Interviewer: A lone tryptophan marks this site on the Stackebrandtia 2'-5' RNA ligase family protein. The target reads: MSQRSRFTAGLSALVIGVPEAEPVVGPARARHDPSVAYGVGPHVSVMYPFLPASNVNPDVRGTLATMFGESTAFEATFAACGRFPGLVYLAAEPVDRFDALTGAVISRWPDLVPYQGKYGKPTPHLSVAFTEDPAVGEAVRAELEPGLPLRVRVSTVDLVVFDGSRWNPSDSFPLAD

The starting 63-residue minibinder reads: MEFDFESLEQFLELMYYFPRFFKNSDGDSMEFEFEDEEGNEYEGTMTREQKQEFRELVMEFYF

How should we read the outcomes?

Designer: Every structure and binding effect here is computed rather than measured. Each step edits the binder and is compared with the parent sequence, the best design so far.

Interviewer: What do L8→E, E9→Q and F63→M do?

Designer: L8 and E9 graze target Y115, while terminal F63 nestles among target F7, V40, Y48 and that tryptophan, W167. The variant ranks lower, with no reliable pose. Methionine may fill this aromatic pocket poorly, though the edits cannot be separated.

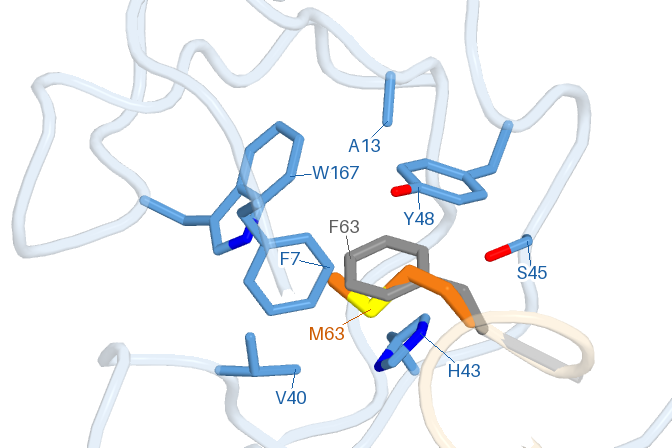
F63→M near target F7, Y48 and W167, with the old side chain gray, the new orange and target residues blue. Throughout, dashed lines are the polar contacts of just the one model drawn; some don't hold up in repeat predictions, and the text doesn't count them.

Interviewer: And E9→Q, M15→W and S25→V?

Designer: E9 is peripheral, M15 touches target P85, and S25 meets target D133. Predicted binding weakens sharply, and placement is uncertain. Added bulk at either contact might be responsible.

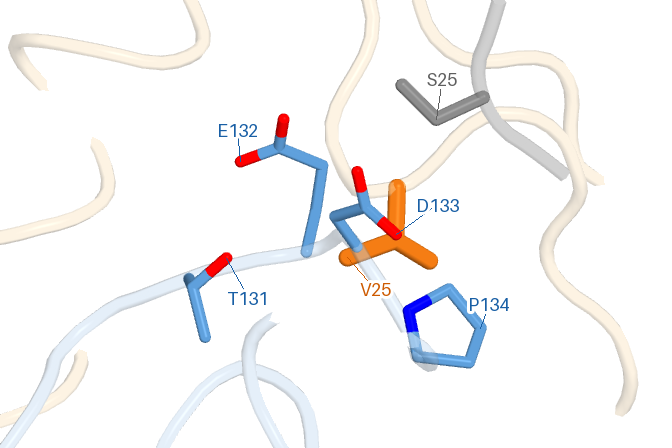
S25→V overlaid on the parent pose, near target E132 and D133.

Interviewer: What about K23→L, R55→Q, L57→V and M59→L?

Designer: K23 has no steady partner, R55 forms a salt bridge with target E132, and L57 and M59 touch target R6. This ranks lower, without a dependable pose. Losing the charge pair is one possible cause.

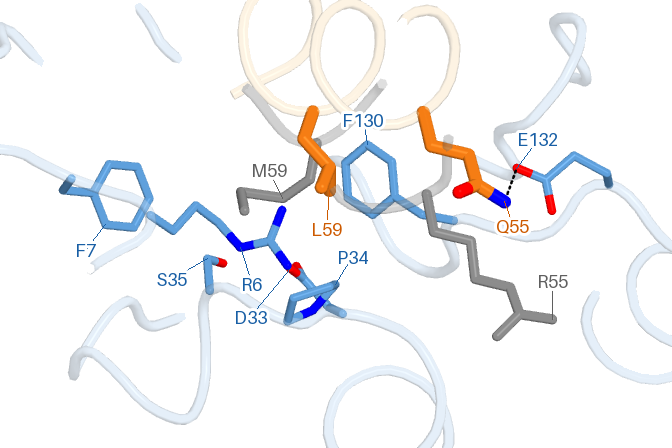
M59→L and R55→Q near target R6, F130 and E132.

Interviewer: E9→I alone?

Designer: E9, in the first helix, only brushes target Y115 and Y119. The edit is predicted to weaken binding and leaves the pose unresolved. Such faint contacts don't explain it.

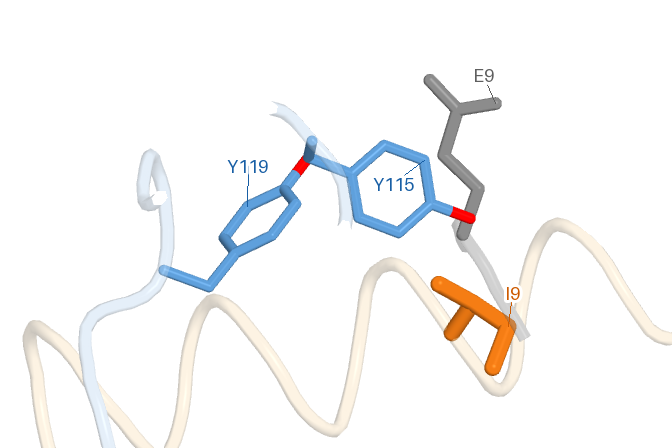
E9→I overlaid on the parent pose, near target Y115 and Y119.

Interviewer: How about M30→I, E53→D and R55→Q?

Designer: M30 and R55 meet target E132, and E53 grazes target R6. The design ranks lower and cannot be placed reliably. Again, removing the salt bridge may contribute.

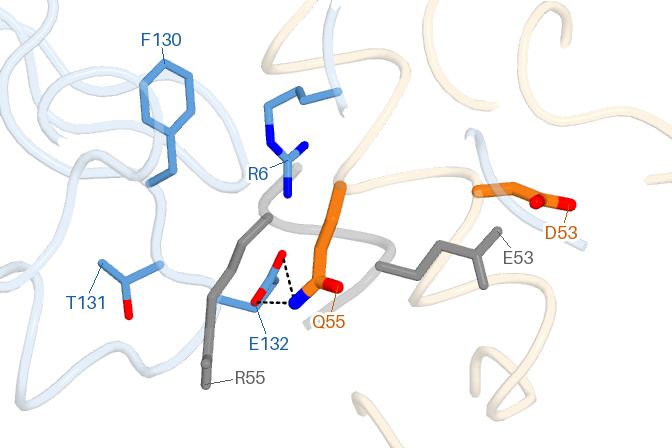
R55→Q and E53→D near target R6 and E132.

Interviewer: M15→Y, Y16→Q, K51→G and E56→Q?

Designer: The old residues touch target P85, Y119, E132 and R6, respectively. Modelled binding weakens, with no clear pose. Glycine could loosen the second helix, and Q56 lacks the charge that pairs with target R6.

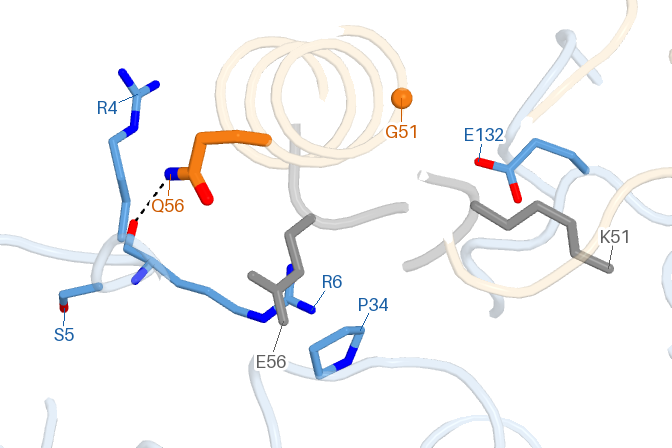
E56→Q and K51→G near target R6 and E132.

Interviewer: What does K51→Y do?

Designer: K51 lies against target E132. Tyrosine ranks lower, its placement uncertain. A positive charge probably suits that acidic neighbor better.

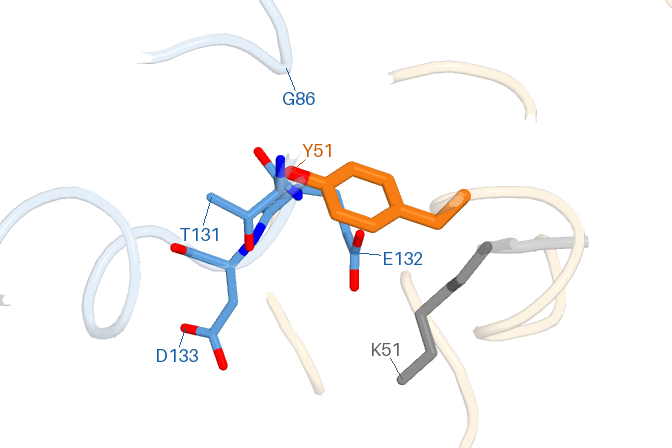
K51→Y overlaid on the parent pose, near target E132 and D133.

Interviewer: And E13→Q, F21→W, K23→L and E60→D?

Designer: E13 touches target Y119, E60 skims target R6 and Y48, and F21 and K23, on the first strand, lack steady partners. This ranks higher and becomes the parent sequence. The pose shifts: W21 covers target R83, F84 and P85, L23 meets target P85 and E132, and D60 hydrogen-bonds to target Y48. Q13 keeps the same partner. The broader packing plausibly helps, but no edit is isolated.

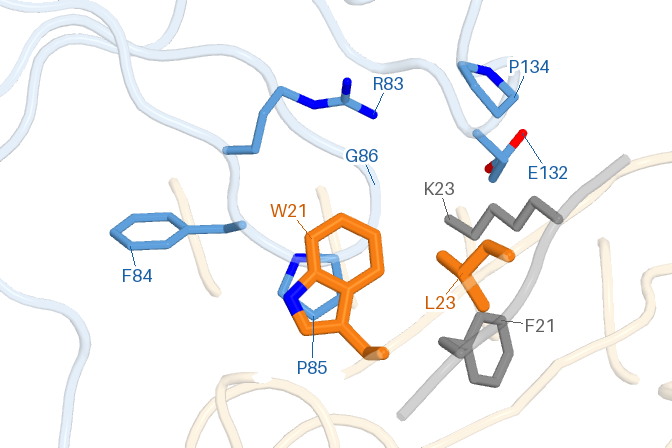
K23→L and F21→W near target R83, F84, P85 and E132.

Interviewer: What about Y16→S, R55→N and F61→S?

Designer: Y16 now rests on target F84 and P122, R55 pairs with target E132, and F61 contacts target K121 and P122. The variant ranks far lower, with no trustworthy pose. Small polar replacements probably sacrifice both packing and charge pairing.

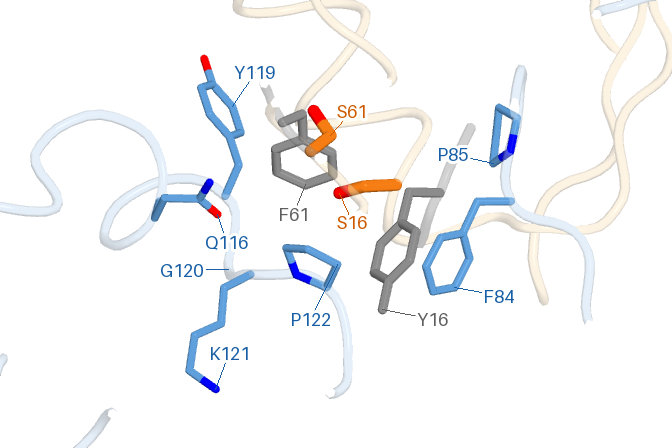
Y16→S and F61→S overlaid on the parent pose, near target F84, K121 and P122.

Interviewer: Y16→L alone?

Designer: Besides that packing, Y16 hydrogen-bonds to the backbone of target T123. Leucine is predicted to strengthen binding and is carried forward. It fits against target F84, P85, G120, K121 and P122, while binder Q13 gains a backbone hydrogen bond with target G120. A compact hydrophobic residue may let the helix settle better, outweighing the lost hydroxyl bond.

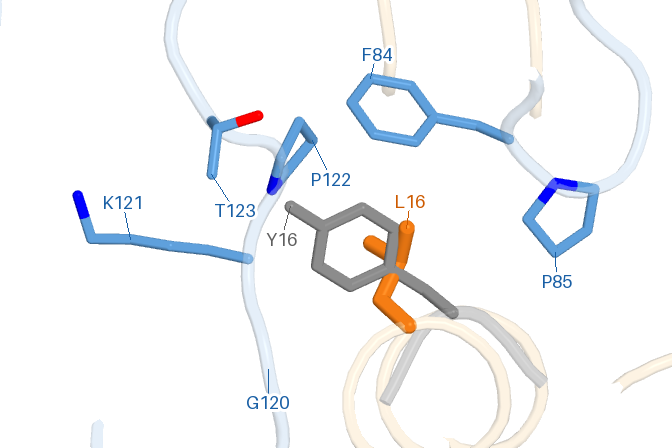
Y16→L among target F84, P85, G120 and P122.

Interviewer: How do Y17→G, M30→I and E49→D fare?

Designer: Y17 touches target Y119, M30 touches target E132, and E49 has no regular contact. The trio ranks higher and joins the parent sequence. G17 grazes target G120, I30 keeps the same partner, and D49 stays free. Binder S25 gains a backbone hydrogen bond with target E132, which may explain the improvement.

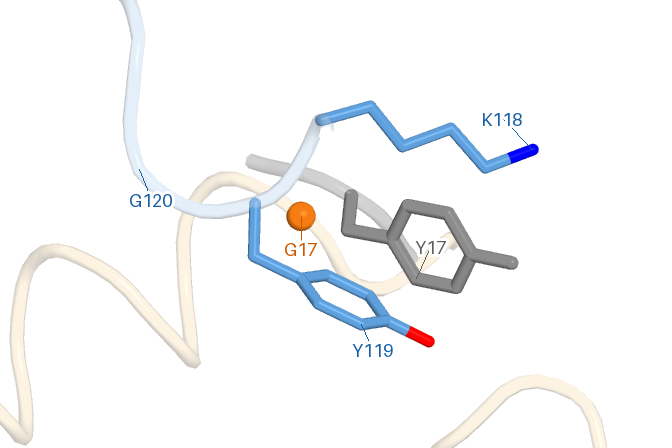
Y17→G near target Y119 and G120.

Interviewer: M15→V, F34→L and M59→L?

Designer: M15 meets target P85, F34 is outside the interface, and M59 now touches target S5, P34 and S35. Predicted binding strengthens, so all three stay. V15 scarcely reaches target P85, L34 makes no steady contact, and L59 lies against target R6, P34 and F130. Leucine may fit that patch better, although it also appears in an earlier, lower-ranking combination.

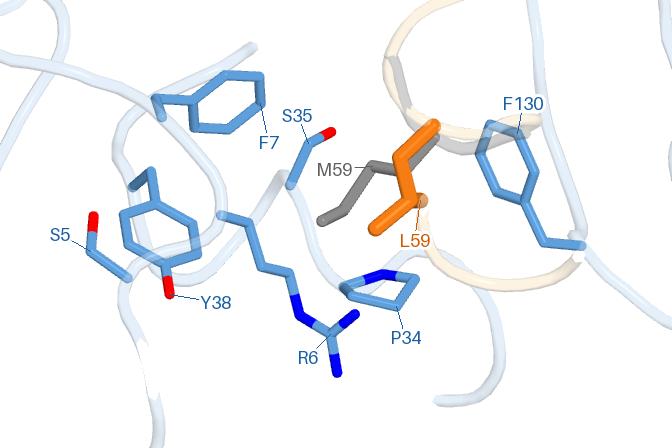
M59→L near target R6, P34 and F130.

Interviewer: What happens with F63→T?

Designer: F63 occupies the pocket by target W167, its backbone bonded to target H43 and S45. Threonine ranks far lower. The pose shifts, and although those bonds survive, of the pocket packing only target F7 remains. The large ring therefore seems to act as an anchor.

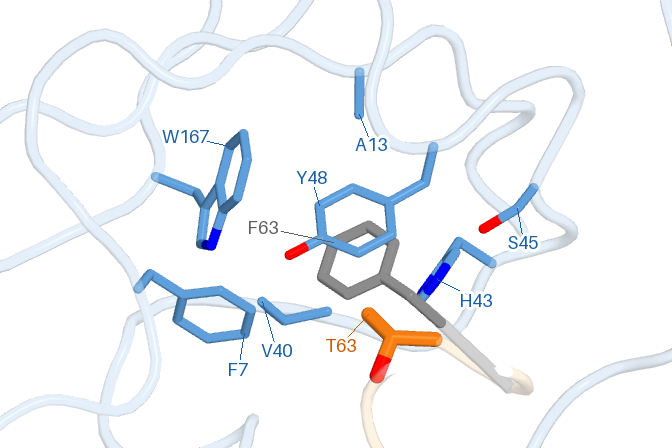
F63→T among target F7, V40, Y48 and W167.

Interviewer: And E9→P, V58→A and F61→Y?

Designer: E9 now lacks a steady partner, V58 touches target F130, and F61 touches target P122. Computed binding is much weaker. P9 meets target Y115 and Y61 bonds to the backbone of target G120, but binder Q13 loses its bond there, and A58 hardly reaches its partner. Lost packing or helix strain from proline could be responsible.

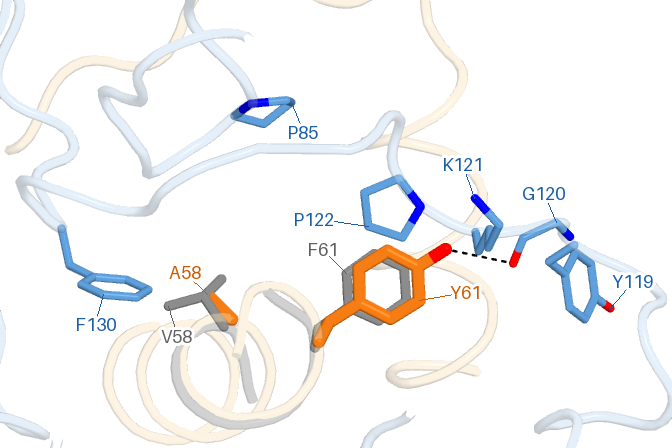
F61→Y and V58→A near target G120, P122 and F130.

Interviewer: N24→Q, R55→H and L59→M?

Designer: N24 touches target P134, R55 pairs with target E132, and L59 contacts target R6, P34 and F130. This step ranks far lower. M59 keeps those contacts, but Q24 only skims target E132, and H55 offers it a hydrogen bond in place of the salt bridge. Those two losses are the likelier causes.

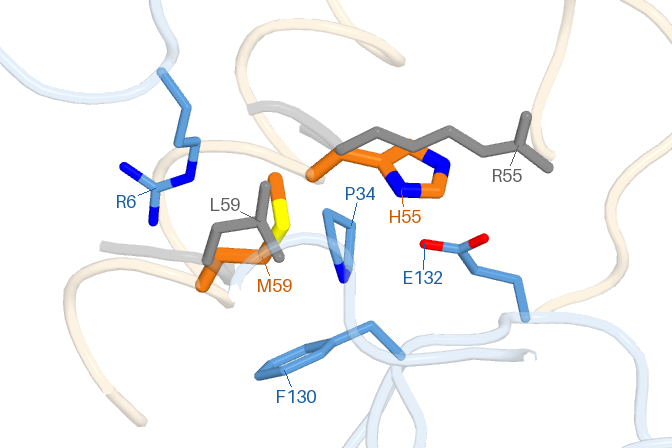
L59→M and R55→H near target R6, F130 and E132.

Interviewer: What about F22→K?

Designer: F22, on the first strand, leans on target P134. The edit is predicted to weaken binding greatly. K22 finds no lasting partner, and binder L12, Q13 and L16 each lose a contact, despite gains elsewhere. Ring packing against proline may hold the wider interface in place.

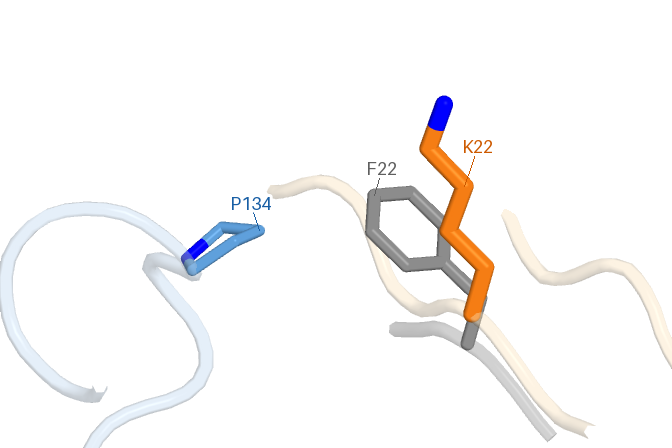
F22→K beside target P134.

Interviewer: L14→M, S25→R, R55→L and L59→W?

Designer: L14 touches target Y119, S25 and R55 engage target E132, and L59 sits by target F130. The result ranks far lower, with no credible pose. Crowding and the missing salt bridge are both plausible reasons.

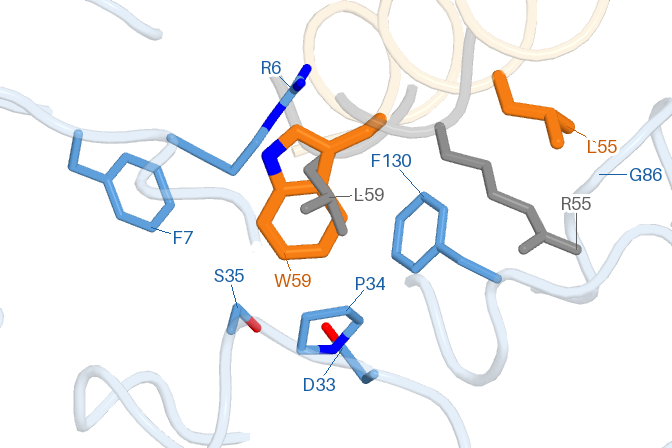
L59→W and R55→L near target R6, P34 and F130.

Interviewer: How about V15→I, F54→Y and D60→G?

Designer: V15 grazes target P85, F54 rests on target G86 and E132, and D60 bonds to target Y48. Predicted binding drops steeply. I15 gains packing on target F84 and P85, and Y54 bonds to that proline's backbone, but the bonds to target Y48 and G120 vanish. The new contacts apparently cannot compensate.

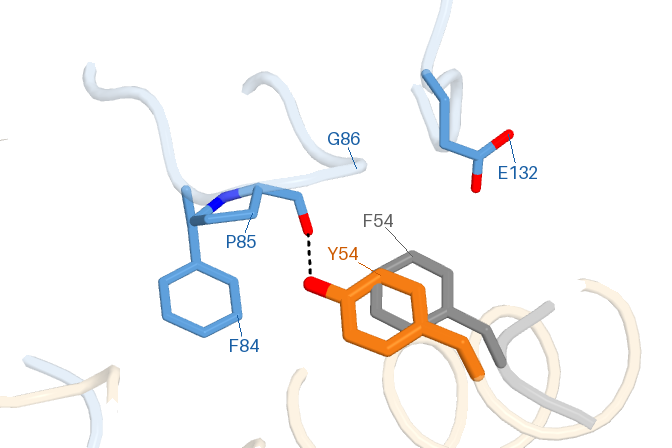
F54→Y near target P85, G86 and E132.

Interviewer: And Q13→M, F54→W and D60→N?

Designer: Q13 touches target Y119 and bonds to target G120, while F54 and D60 sit as just described. This ranks far lower. M13 keeps only the packing, W54 moves onto target F84 and P85, and N60 bonds to target R6 instead of Y48. Larger rings at binder position 54 may displace neighbors, but both come with an edit to D60, so the cause stays open.

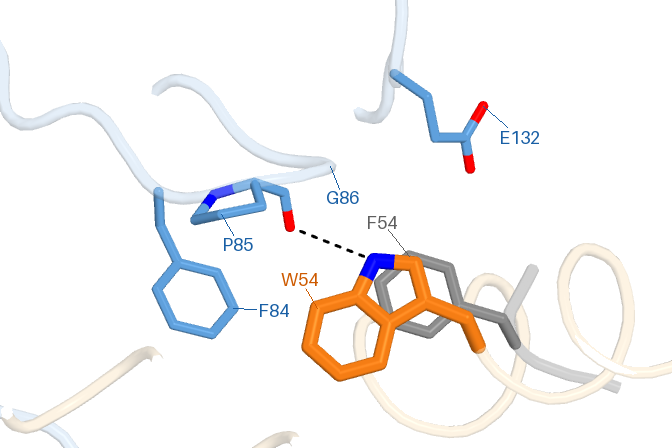
F54→W near target F84, P85 and G86.

Interviewer: Which design ranks highest overall?

Designer: The one carrying E13→Q, M15→V, Y16→L, Y17→G, F21→W, K23→L, M30→I, F34→L, E49→D, M59→L and E60→D. It ranks far higher than the start, with a confidently predicted interface, and reads: MEFDFESLEQFLQLVLGFPRWFLNSDGDSIEFELEDEEGNEYEGTMTRDQKQEFRELVLDFYF

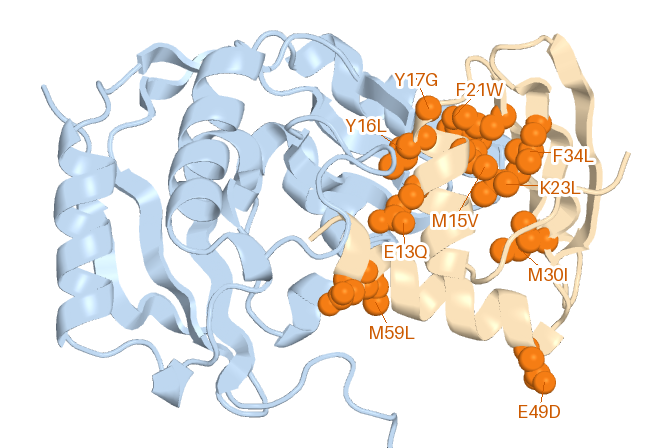
The final complex, with the target pale blue, the binder pale orange and side chains that differ from the start as orange spheres.

Interviewer: What does this target want from a binder?

Designer: The predictions favor hydrophobic anchors of the right size. Single edits give the clearest support: binder F63 in the pocket by target W167, F22 against target P134, and leucine over tyrosine at position 16, between target F84 and P122. Grouped edits suggest binder W21 and L23 around target P85, and V58 and L59 on target F130. Binder Y62 also packs extensively, though no step tests it.

Around those anchors, the predictions favor binder R55 pairing with target E132, D60 bonding to target Y48, and backbone bonds from Q13 and S25 to target G120 and E132. They disfavor small or charged replacements for the anchors and, less certainly, losing the arginine at binder position 55 or enlarging the ring at 54.